# Reshaping a nanobody against MutS

The target is a stretch of the DNA mismatch repair protein MutS from Oscillospiraceae, possibly a single domain.

Target sequence: MKITRKSSSTLSVDIHGMREREAKFRLESLIENGSADITRLEIIHGFNGGTVLQSLVRSGLEAKRIKEIRPGDNSGQTIIILKQGEK

Starting nanobody: QVQLQESGGGLVQAGGSLRLSCAASGRDASRFSMGWFRQAPGKEREFVAAILRKSGRLYDADSVKGRFAISRDNAKNTVYLQMNSLKPEDTAVYYCAALQMRRYGDGIIDEFYWGQGTQVTVSS

Predicted starting complex, target first:
């Protein structure tokens, strides 16, 4: 999993090519245990493994901090908005 | 800093069971999500199972679903891997892992601390 900071509140997270169960674990750990200052995740999941990672990110993540999930600029990207100032 | 001590590996016949243990010690040992990976000869290290630090949510790879169960004793900072219905294909070195998220400048690093590994050998 490759993480790049885009701004004070935004991370870019590349899970392209990961197995779904590991990706779920590491993403939910990032959301649950990561910095409270981060309110936006730009997830790069691609299409090379079919839609498994896209479906995980768009409908399979289980974390209380998630406020909203939006499609990204293309089918290989999804945007996660996190609740501000919490866990 | 965290130190990981694995135990419980060994030789077992197919259909048998083993229980692996991983004790975490050192500074902030209770602050990590914990898991198990394995590596068979000539193969890449693969994810097996994990448990989240706060929520305790459980994860397992499809290859072990229904056969392996991860659990945690928070008082001892120890995670366990119960392995049932073992197959020769489960033969590998099993590594305990602690997931660290570390700030570095403007970035965040997502990386594992690894144990030394414990051998599991399943004979037919």
């Amino acid at each position: 999993m490759k993480i790049t900071r885009k701004s004070s509140s935004t991370l870019s997270v590349d899970i392209h090519g990961m197995r779904e169960r590991e990706a779920k674990f590491r993403l939910e750990s990032l959301i649950e245990n990561g910095s409270a200052d981060i309110t936006r995740l730009e997830i790069i999941h691609g299409f090379n493994g079919g839609t498994v990672l896209q479906s995980l990110v768009r409908s399979g993540l289980e974390a209380k901090r998630i406020k909203e999930i939006r499609p990204g600029d293309n089918s290989g990207q999804t945007i996660i908005i996190l609740k501000q100032g919490e866990k | 800093q965290v130190q990981l001590q694995e135990s419980g590996g060994g030789l077992v016949q197919a259909g048998g069971s083993l229980r692996l243990s991983c004790a975490a010690s050192g500074r902030d040992a209770s602050r990590f999500s914990m898991g198990w990976f394995r590596q068979a000869p000539g193969k890449e290290r693969e994810f097996v199972a994990a448990i989240l630090r706060k929520s305790g949510r459980l994860y397992d790879a499809d290859s072990v679903k229904g056969r392996f169960a991860i659990s945690r004793d928070n008082a001892k900072n120890t995670v366990y891997l119960q392995m049932n219905s073992l197959k020769p294909e489960d033969t590998a070195v099993y590594y305990c892992a602690a997931l660290q998220m570390r700030r570095y400048g403007d970035g965040i690093i997502d990386e594992f601390y690894w144990g030394q590994g414990t051998q599991v050998t399943v004979s037919s």

The site centres on a target helix, where Phe25 sits among the charged Arg21, Arg26, Glu28 and Glu32. Nearby strands contribute Ile3, Arg5 and Leu11. Numbering is sequential along each chain, with no antibody scheme.

All structures and binding effects here come from computation, not measurement. Each design is compared with the working design, the best one so far.

## Design 1: L99V and D110A

Problem: In the binder's CDR3, Leu99 rests on target Phe25, while Asp110 touches Met1 and forms a salt bridge with Arg26. Quick sanity check on L99V with D110A: gain, loss, or wash?

Solution: A large predicted loss. Val99 still meets Phe25, but Ala110 only grazes target Ile3. Losing the salt bridge is the likelier cause.

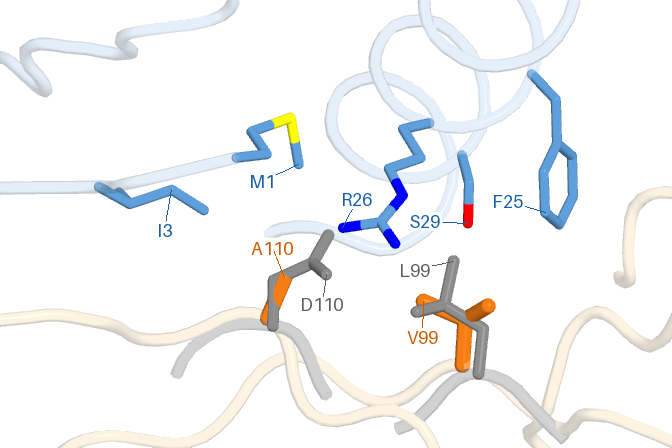
D110A and L99V near target Phe25 and Arg26, with old side chains gray, new ones orange and target residues blue. Dashes in these pictures mark polar contacts in a single prediction; the text counts only contacts that most of the models share.

## Design 2: A50W and D106I

Problem: Ala50 in CDR2 lies against target Phe25, and Asp106 in CDR3 brushes Arg5. Should A50W with D106I be considered a gain-of-binding variant?

Solution: No, predicted binding falls sharply. Ile106 reaches target Ser7, and Trp50 keeps Phe25 and hydrogen-bonds to Ser29. Binder Ser33 loses both Phe25 and Ser29, suggesting that the tryptophan crowds it.

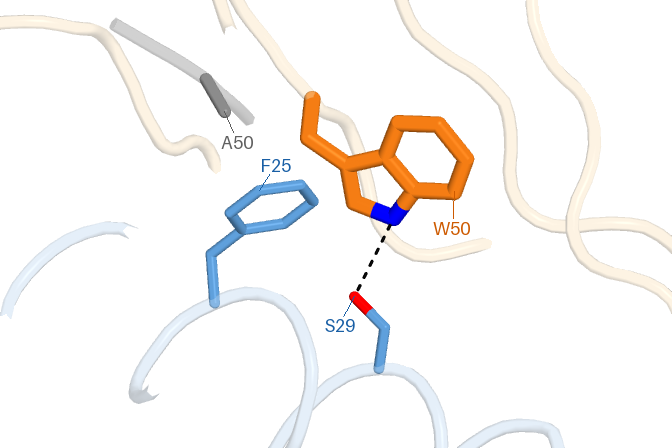
A50W beside target Phe25 and Ser29.

## Design 3: S33I and D110Y

Problem: Ser33 in CDR1 touches target Phe25 and hydrogen-bonds to Ser29 and Asn33; Asp110 pairs with target Arg26. How would binding shift with S33I and D110Y?

Solution: It is predicted to weaken. Ile33 keeps contact but loses both hydrogen bonds. Tyr110 covers target Met1, Ile3 and Arg26, trading the salt bridge for a bond to Arg26's backbone. The extra packing apparently cannot repay these polar losses.

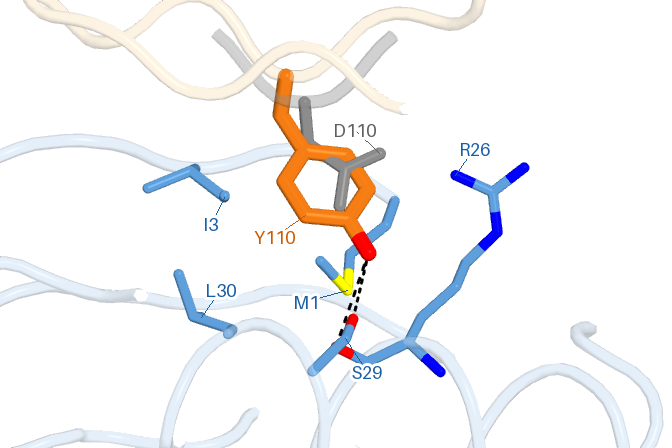
D110Y among target Met1, Ile3 and Arg26.

## Design 4: A50L and L52Y

Problem: In CDR2, Ala50 and Leu52 share target Phe25, and Leu52 also meets Glu28 and Ser29. Is A50L with L52Y a gain, a loss, or a wash?

Solution: A large predicted loss, with no reliable bound structure to inspect. Two larger side chains may overfill the space against the helix.

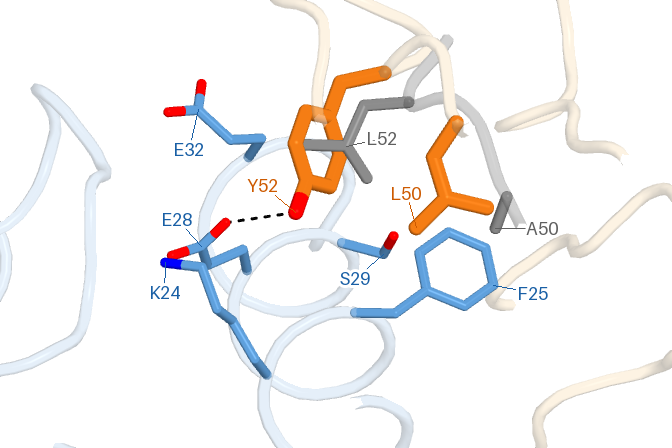
L52Y and A50L with target Phe25, Glu28 and Ser29.

## Design 5: R103I and D110E

Problem: Arg103 in CDR3 has no lasting partner, while Asp110 contacts target Met1 and Arg26. Does R103I with D110E count as a gain-of-binding variant?

Solution: Yes, predicted binding improves, and this becomes the working design. Ile103 settles against target Ser35, and Glu110 retains Met1 and the Arg26 salt bridge. The new packing, the longer acid or both could be responsible.

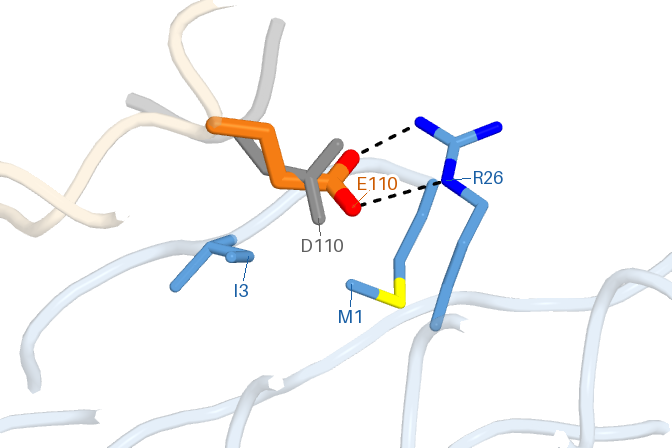
D110E beside target Met1, Ile3 and Arg26.

## Design 6: S33D, M101F and D106G

Problem: Binder Ser33 bonds to target Ser29 and Asn33. In CDR3, Met101 touches target Ser29, Leu30 and Gly34, and Asp106 skims Arg5. How would binding shift with S33D, M101F and D106G?

Solution: It is expected to strengthen, and all three join the working design. Asp33 keeps both hydrogen bonds, Gly106 stays marginal, and Phe101 spans target Met1, Ile3, Ser29 and Leu30. The ring plausibly suits this hydrophobic patch, though its contribution is not isolated.

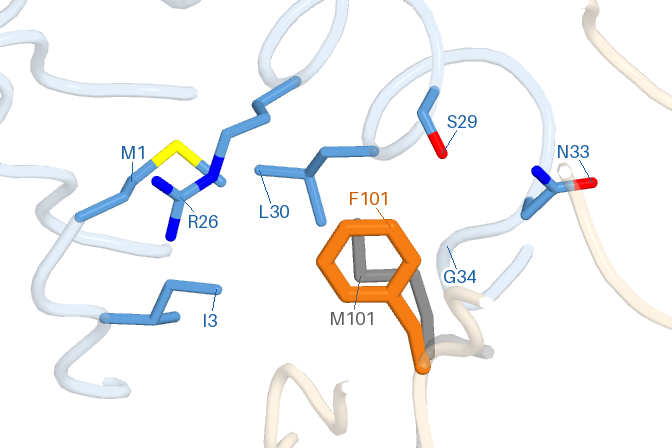
M101F among target Met1, Ile3, Ser29 and Leu30.

## Design 7: L52V, R57T and I108V

Problem: Binder Leu52 touches target Phe25, Glu28 and Ser29. Arg57 in CDR2 forms salt bridges with target Glu28 and Glu62, and Ile108 in CDR3 meets Leu11. Quick check on L52V, R57T and I108V: gain, loss, or wash?

Solution: A predicted loss. Val108 adds target Ile3, but Val52 lets go of Glu28 and Thr57 hardly reaches either acid. Shortening two CDR2 side chains together probably loosens that edge.

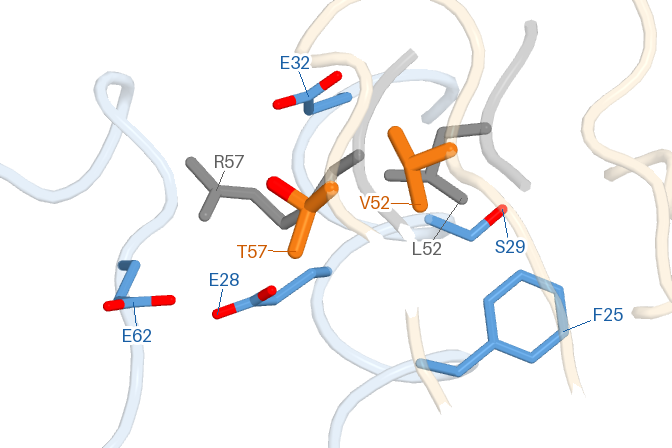
L52V and R57T near target Phe25, Glu28 and Glu62.

## Design 8: S55D, L99F and F101Y

Problem: Ser55 in CDR2 hydrogen-bonds to target Glu32, Leu99 touches target Phe25, and Phe101 covers the hydrophobic patch. Should S55D, L99F and F101Y be considered a gain in binding?

Solution: No, modelled binding drops steeply. Both new rings keep the existing contacts, and Tyr101 bonds to the backbone of target Arg26. Asp55 loses Glu32, plausibly through repulsion between acids, although the rings may share the blame.

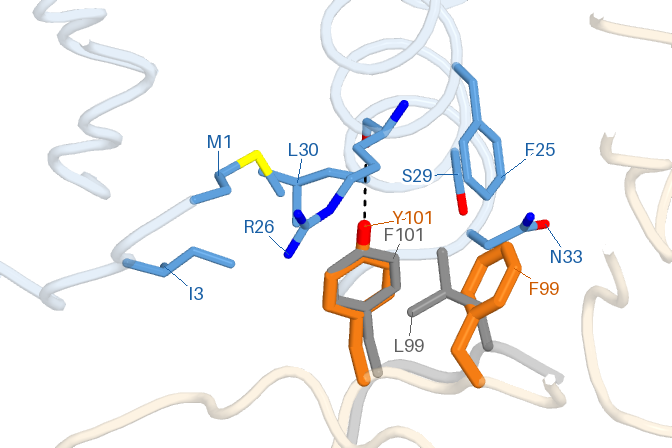
F101Y and L99F near target Ile3, Phe25, Arg26 and Leu30.

## Design 9: L99Y and I108V

Problem: Binder Leu99 and Ile108 rest on target Phe25 and Leu11, respectively. How would binding shift if the binder took on L99Y and I108V?

Solution: Predicted binding hardly moves, so the working design stays. Tyr99 adds target Arg26 and Ser29, and Val108 adds Ile3. A ring can apparently fit at 99, but the extra contacts bring no evident benefit.

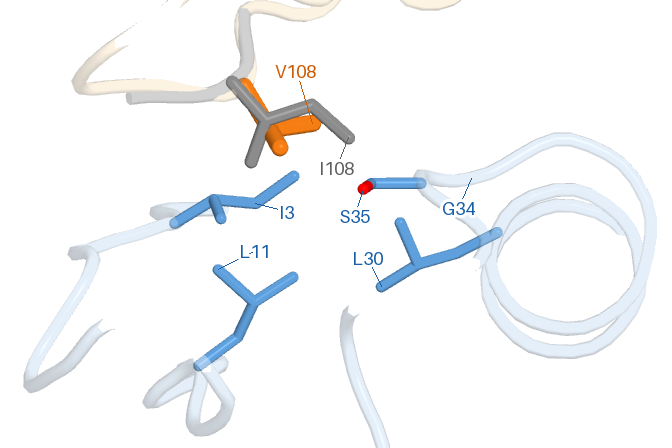
I108V near target Ile3 and Leu11.

## Design 10: K54N and G106S

Problem: Lys54 in CDR2 grazes target Glu32 and Asn33, and Gly106 grazes target Arg5. K54N with G106S: gain, loss, or wash?

Solution: A predicted wash, and neither is kept. Binder Asn54 and Arg53 gain hydrogen bonds to Asn33, while Ser106 remains peripheral. Such bonds may do little more than replace bonds to water.

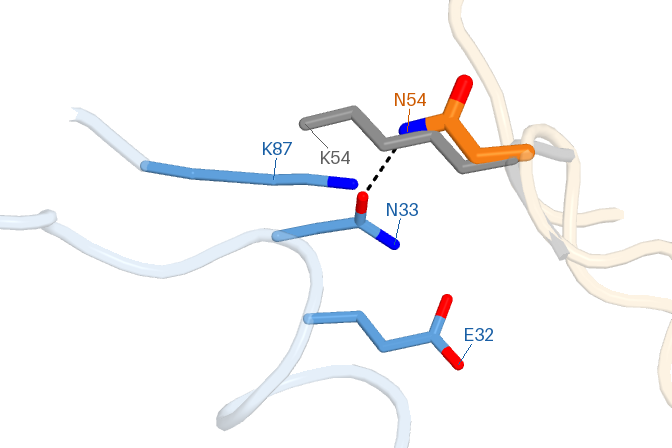
K54N beside target Glu32 and Asn33.

## Design 11: Y59D and L99R

Problem: Tyr59 in CDR2 lies across target Lys24, Phe25 and Glu28, hydrogen-bonding to the last. Binder Leu99 also touches Phe25. Is Y59D with L99R a gain-of-binding variant?

Solution: No, predicted binding is far weaker, and no dependable complex emerges. Surrounding Phe25 with charges likely dismantles its hydrophobic seat.

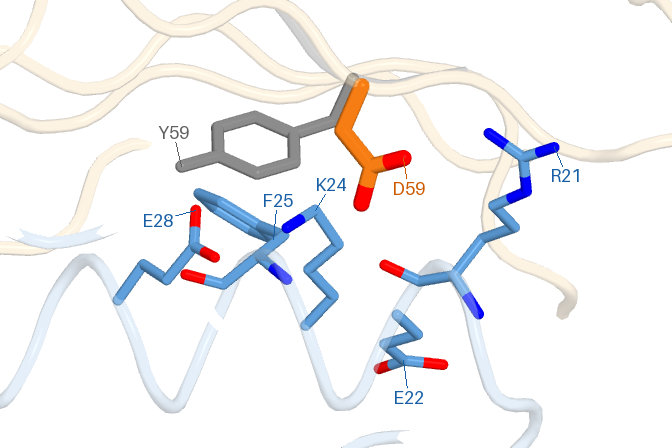
Y59D laid onto the earlier design's pose, near target Lys24, Phe25 and Glu28.

## Design 12: K54I and G107S

Problem: Binder Lys54 lightly touches target Glu32 and Asn33, and Gly107 in CDR3 skims Arg5. How would binding respond to K54I and G107S?

Solution: It is expected to hold steady, and neither is adopted. Ile54 leans on Glu32, while Ser107 has no stable contact. Position 54 seems tolerant of quite different chemistries.

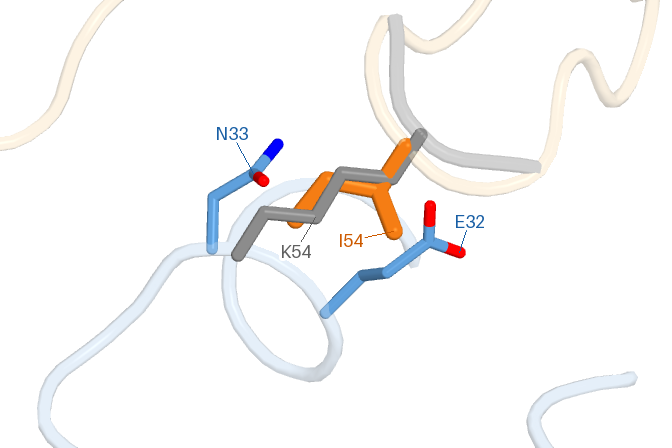
K54I beside target Glu32 and Asn33.

## Design 13: R57Q and I103T

Problem: Binder Arg57 pairs with target Glu28 and Glu62, and Ile103 rests on target Ser35. Quick sanity check on R57Q with I103T: gain, loss, or wash?

Solution: A computed wash, leaving the working design unchanged. Gln57 hydrogen-bonds to Glu62, and Thr103 only brushes Ser35. The salt bridges look dispensable, perhaps because binder Lys54 and Ser55 gain contacts with target Glu32.

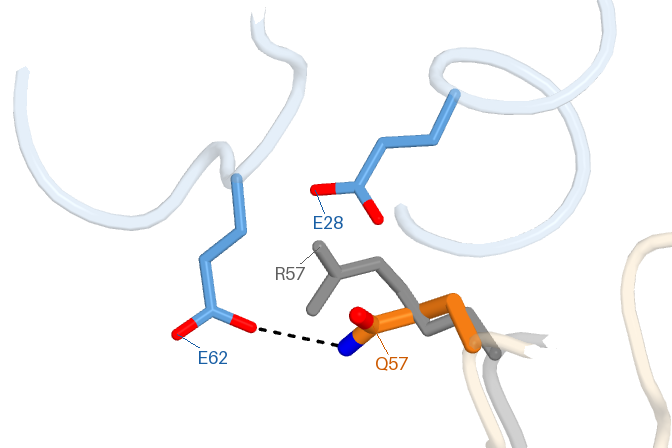
R57Q facing target Glu28 and Glu62.

## Design 14: L52I and Y59D

Problem: Binder Leu52 and Tyr59 both contact target Phe25 and Glu28. Should L52I with Y59D be considered a gain-of-binding variant?

Solution: No, it is predicted to lose binding. Ile52 trades Glu28 for target Glu32. Asp59 pairs with target Arg21 but sits near the like-charged Glu28, and binder Phe47 comes off the helix. Losing the tyrosine ring probably outweighs the new salt bridge.

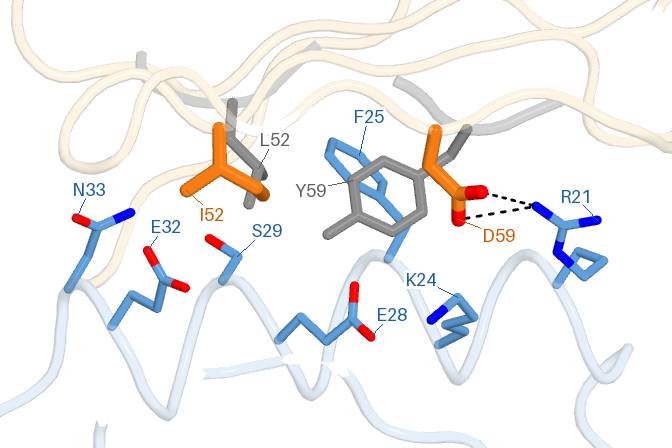
L52I and Y59D near target Arg21, Phe25 and Glu28.

## Design 15: I108F and E111Q

Problem: In CDR3, Ile108 touches target Leu11, and Glu111 has no regular partner. How would binding shift with I108F and E111Q?

Solution: It is predicted to strengthen, giving a new working design. Phe108 reaches target Ile3, Arg5, Leu11 and Leu30, spanning strands and helix. Fuller packing is the likely reason, though Gln111, still unengaged, might help by removing a charge.

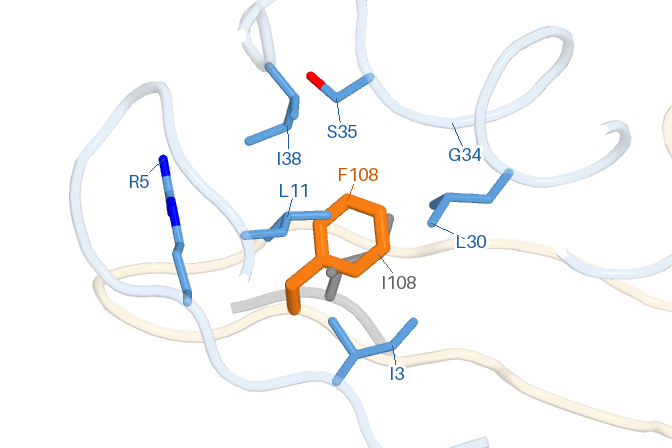
I108F among target Ile3, Arg5, Leu11 and Leu30.

## Design 16: L99F and E110R

Problem: Binder Leu99 meets target Phe25, and Glu110 pairs with target Arg26. L99F with E110R: gain, loss, or wash?

Solution: A large predicted loss. Phe99 touches Phe25 and Arg26, but Arg110 finds no lasting partner. Since tyrosine is tolerated at 99, the charge reversal beside Arg26 is the stronger suspect.

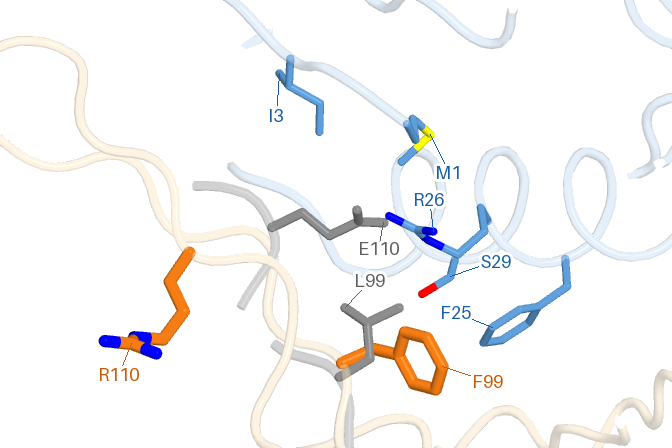
L99F and E110R near target Phe25 and Arg26.

## Design 17: D33L and G106L

Problem: Binder Asp33 hydrogen-bonds to target Ser29 and Asn33, while Gly106 brushes target Arg5. Does D33L with G106L qualify as a gain-of-binding variant?

Solution: No, computed binding weakens greatly. Leu33 touches the same residues without hydrogen bonds, and Leu106 adds no real contact. Binder Asp62 also loses its salt bridge to target Arg21. As with isoleucine, lost polarity at 33 is a plausible cause.

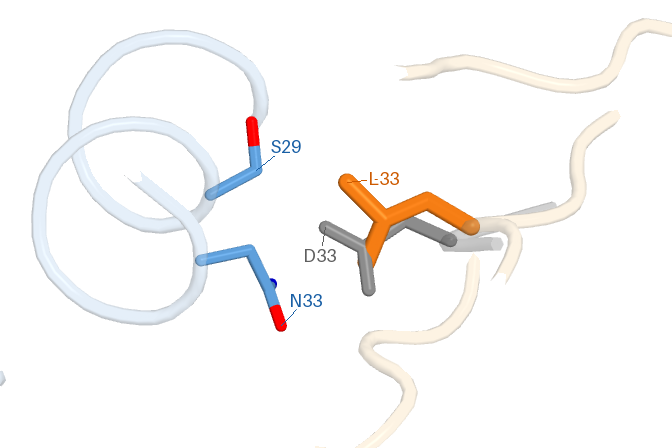
D33L beside target Ser29 and Asn33.

## Design 18: F101T and G105L

Problem: In CDR3, Phe101 covers target Ile3, Ser29, Leu30 and Gly34, and the Gly105 backbone bonds to target Arg5. How would binding shift with F101T and G105L?

Solution: It is expected to weaken. Thr101 scarcely reaches Leu30, and Leu105 loses the bond to Arg5. Either loss could explain the decline.

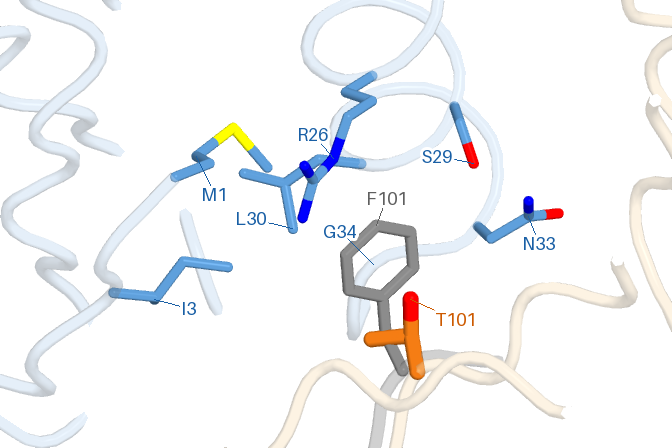
F101T near target Ile3, Ser29, Leu30 and Gly34.

## Design 19: D28P, L52R and R57K

Problem: Asp28 in CDR1 makes no lasting contact. Binder Leu52 touches target Phe25, Glu28 and Ser29, and Arg57 pairs with target Glu28 and Glu62. Quick check on D28P, L52R and R57K: gain, loss, or wash?

Solution: A predicted wash, and none is kept. Pro28 stays unengaged, and Lys57 preserves both salt bridges despite nearby target Lys24. Arg52 loses Phe25 but holds Glu28 and Ser29, its long stem perhaps standing in for leucine.

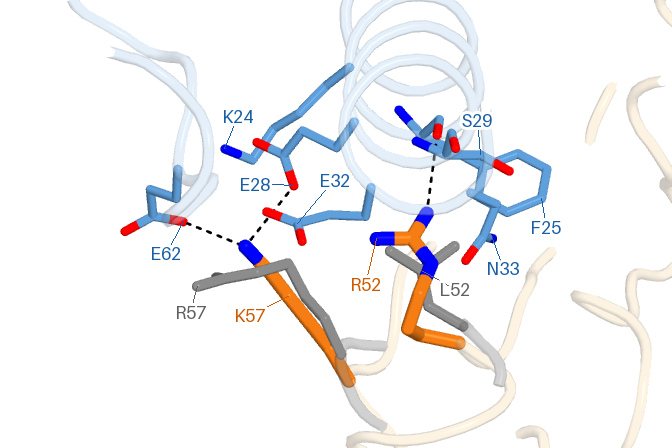
L52R and R57K near target Lys24, Glu28, Ser29 and Glu62.

## The resulting nanobody

The best overall is design 15, predicted to bind far better than the start, with a confidently modelled interface. It carries the replacements S33D, M101F, R103I, D106G, I108F, D110E and E111Q.

Final sequence: QVQLQESGGGLVQAGGSLRLSCAASGRDASRFDMGWFRQAPGKEREFVAAILRKSGRLYDADSVKGRFAISRDNAKNTVYLQMNSLKPEDTAVYYCAALQFRIYGGGFIEQFYWGQGTQVTVSS

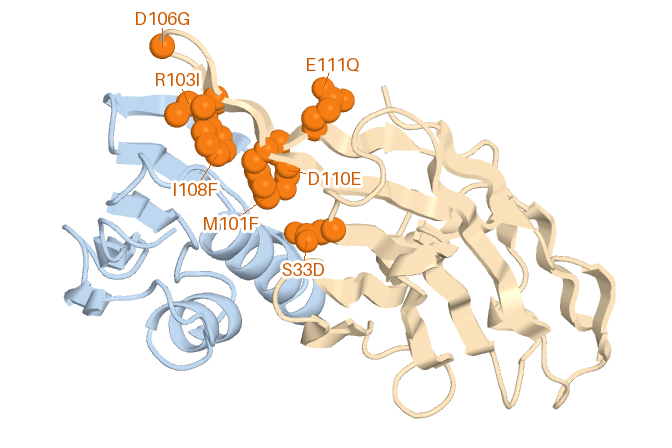
The final complex, with the target pale blue, the binder pale orange and side chains that differ from the start as orange spheres.

## What this target wants

Every replacement comes with at least one other, so lessons about single positions are inferences. The predictions favor a hydrophobic seat for target Phe25, built from binder Phe47, a small Ala50, Leu52, Tyr59 and Leu99. They also favor phenylalanines at binder positions 101 and 108, covering the target patch around Ile3, Leu11 and Leu30.

Around that packing, the favored polar partners are an acid at 110 for target Arg26 and a small hydrogen-bonding residue at 33 for target Ser29 and Asn33. Binder Ser55 bonds to target Glu32, and framework Asp60 and Asp62 pair with target Arg21. Binder position 54 is permissive, and 57 accepts long polar side chains.

The predictions argue against added bulk at binder position 50, hydrophobic residues at 33 or 106, aspartate at 55 or 59, shrinking 101, and removing or reversing the charge at 110.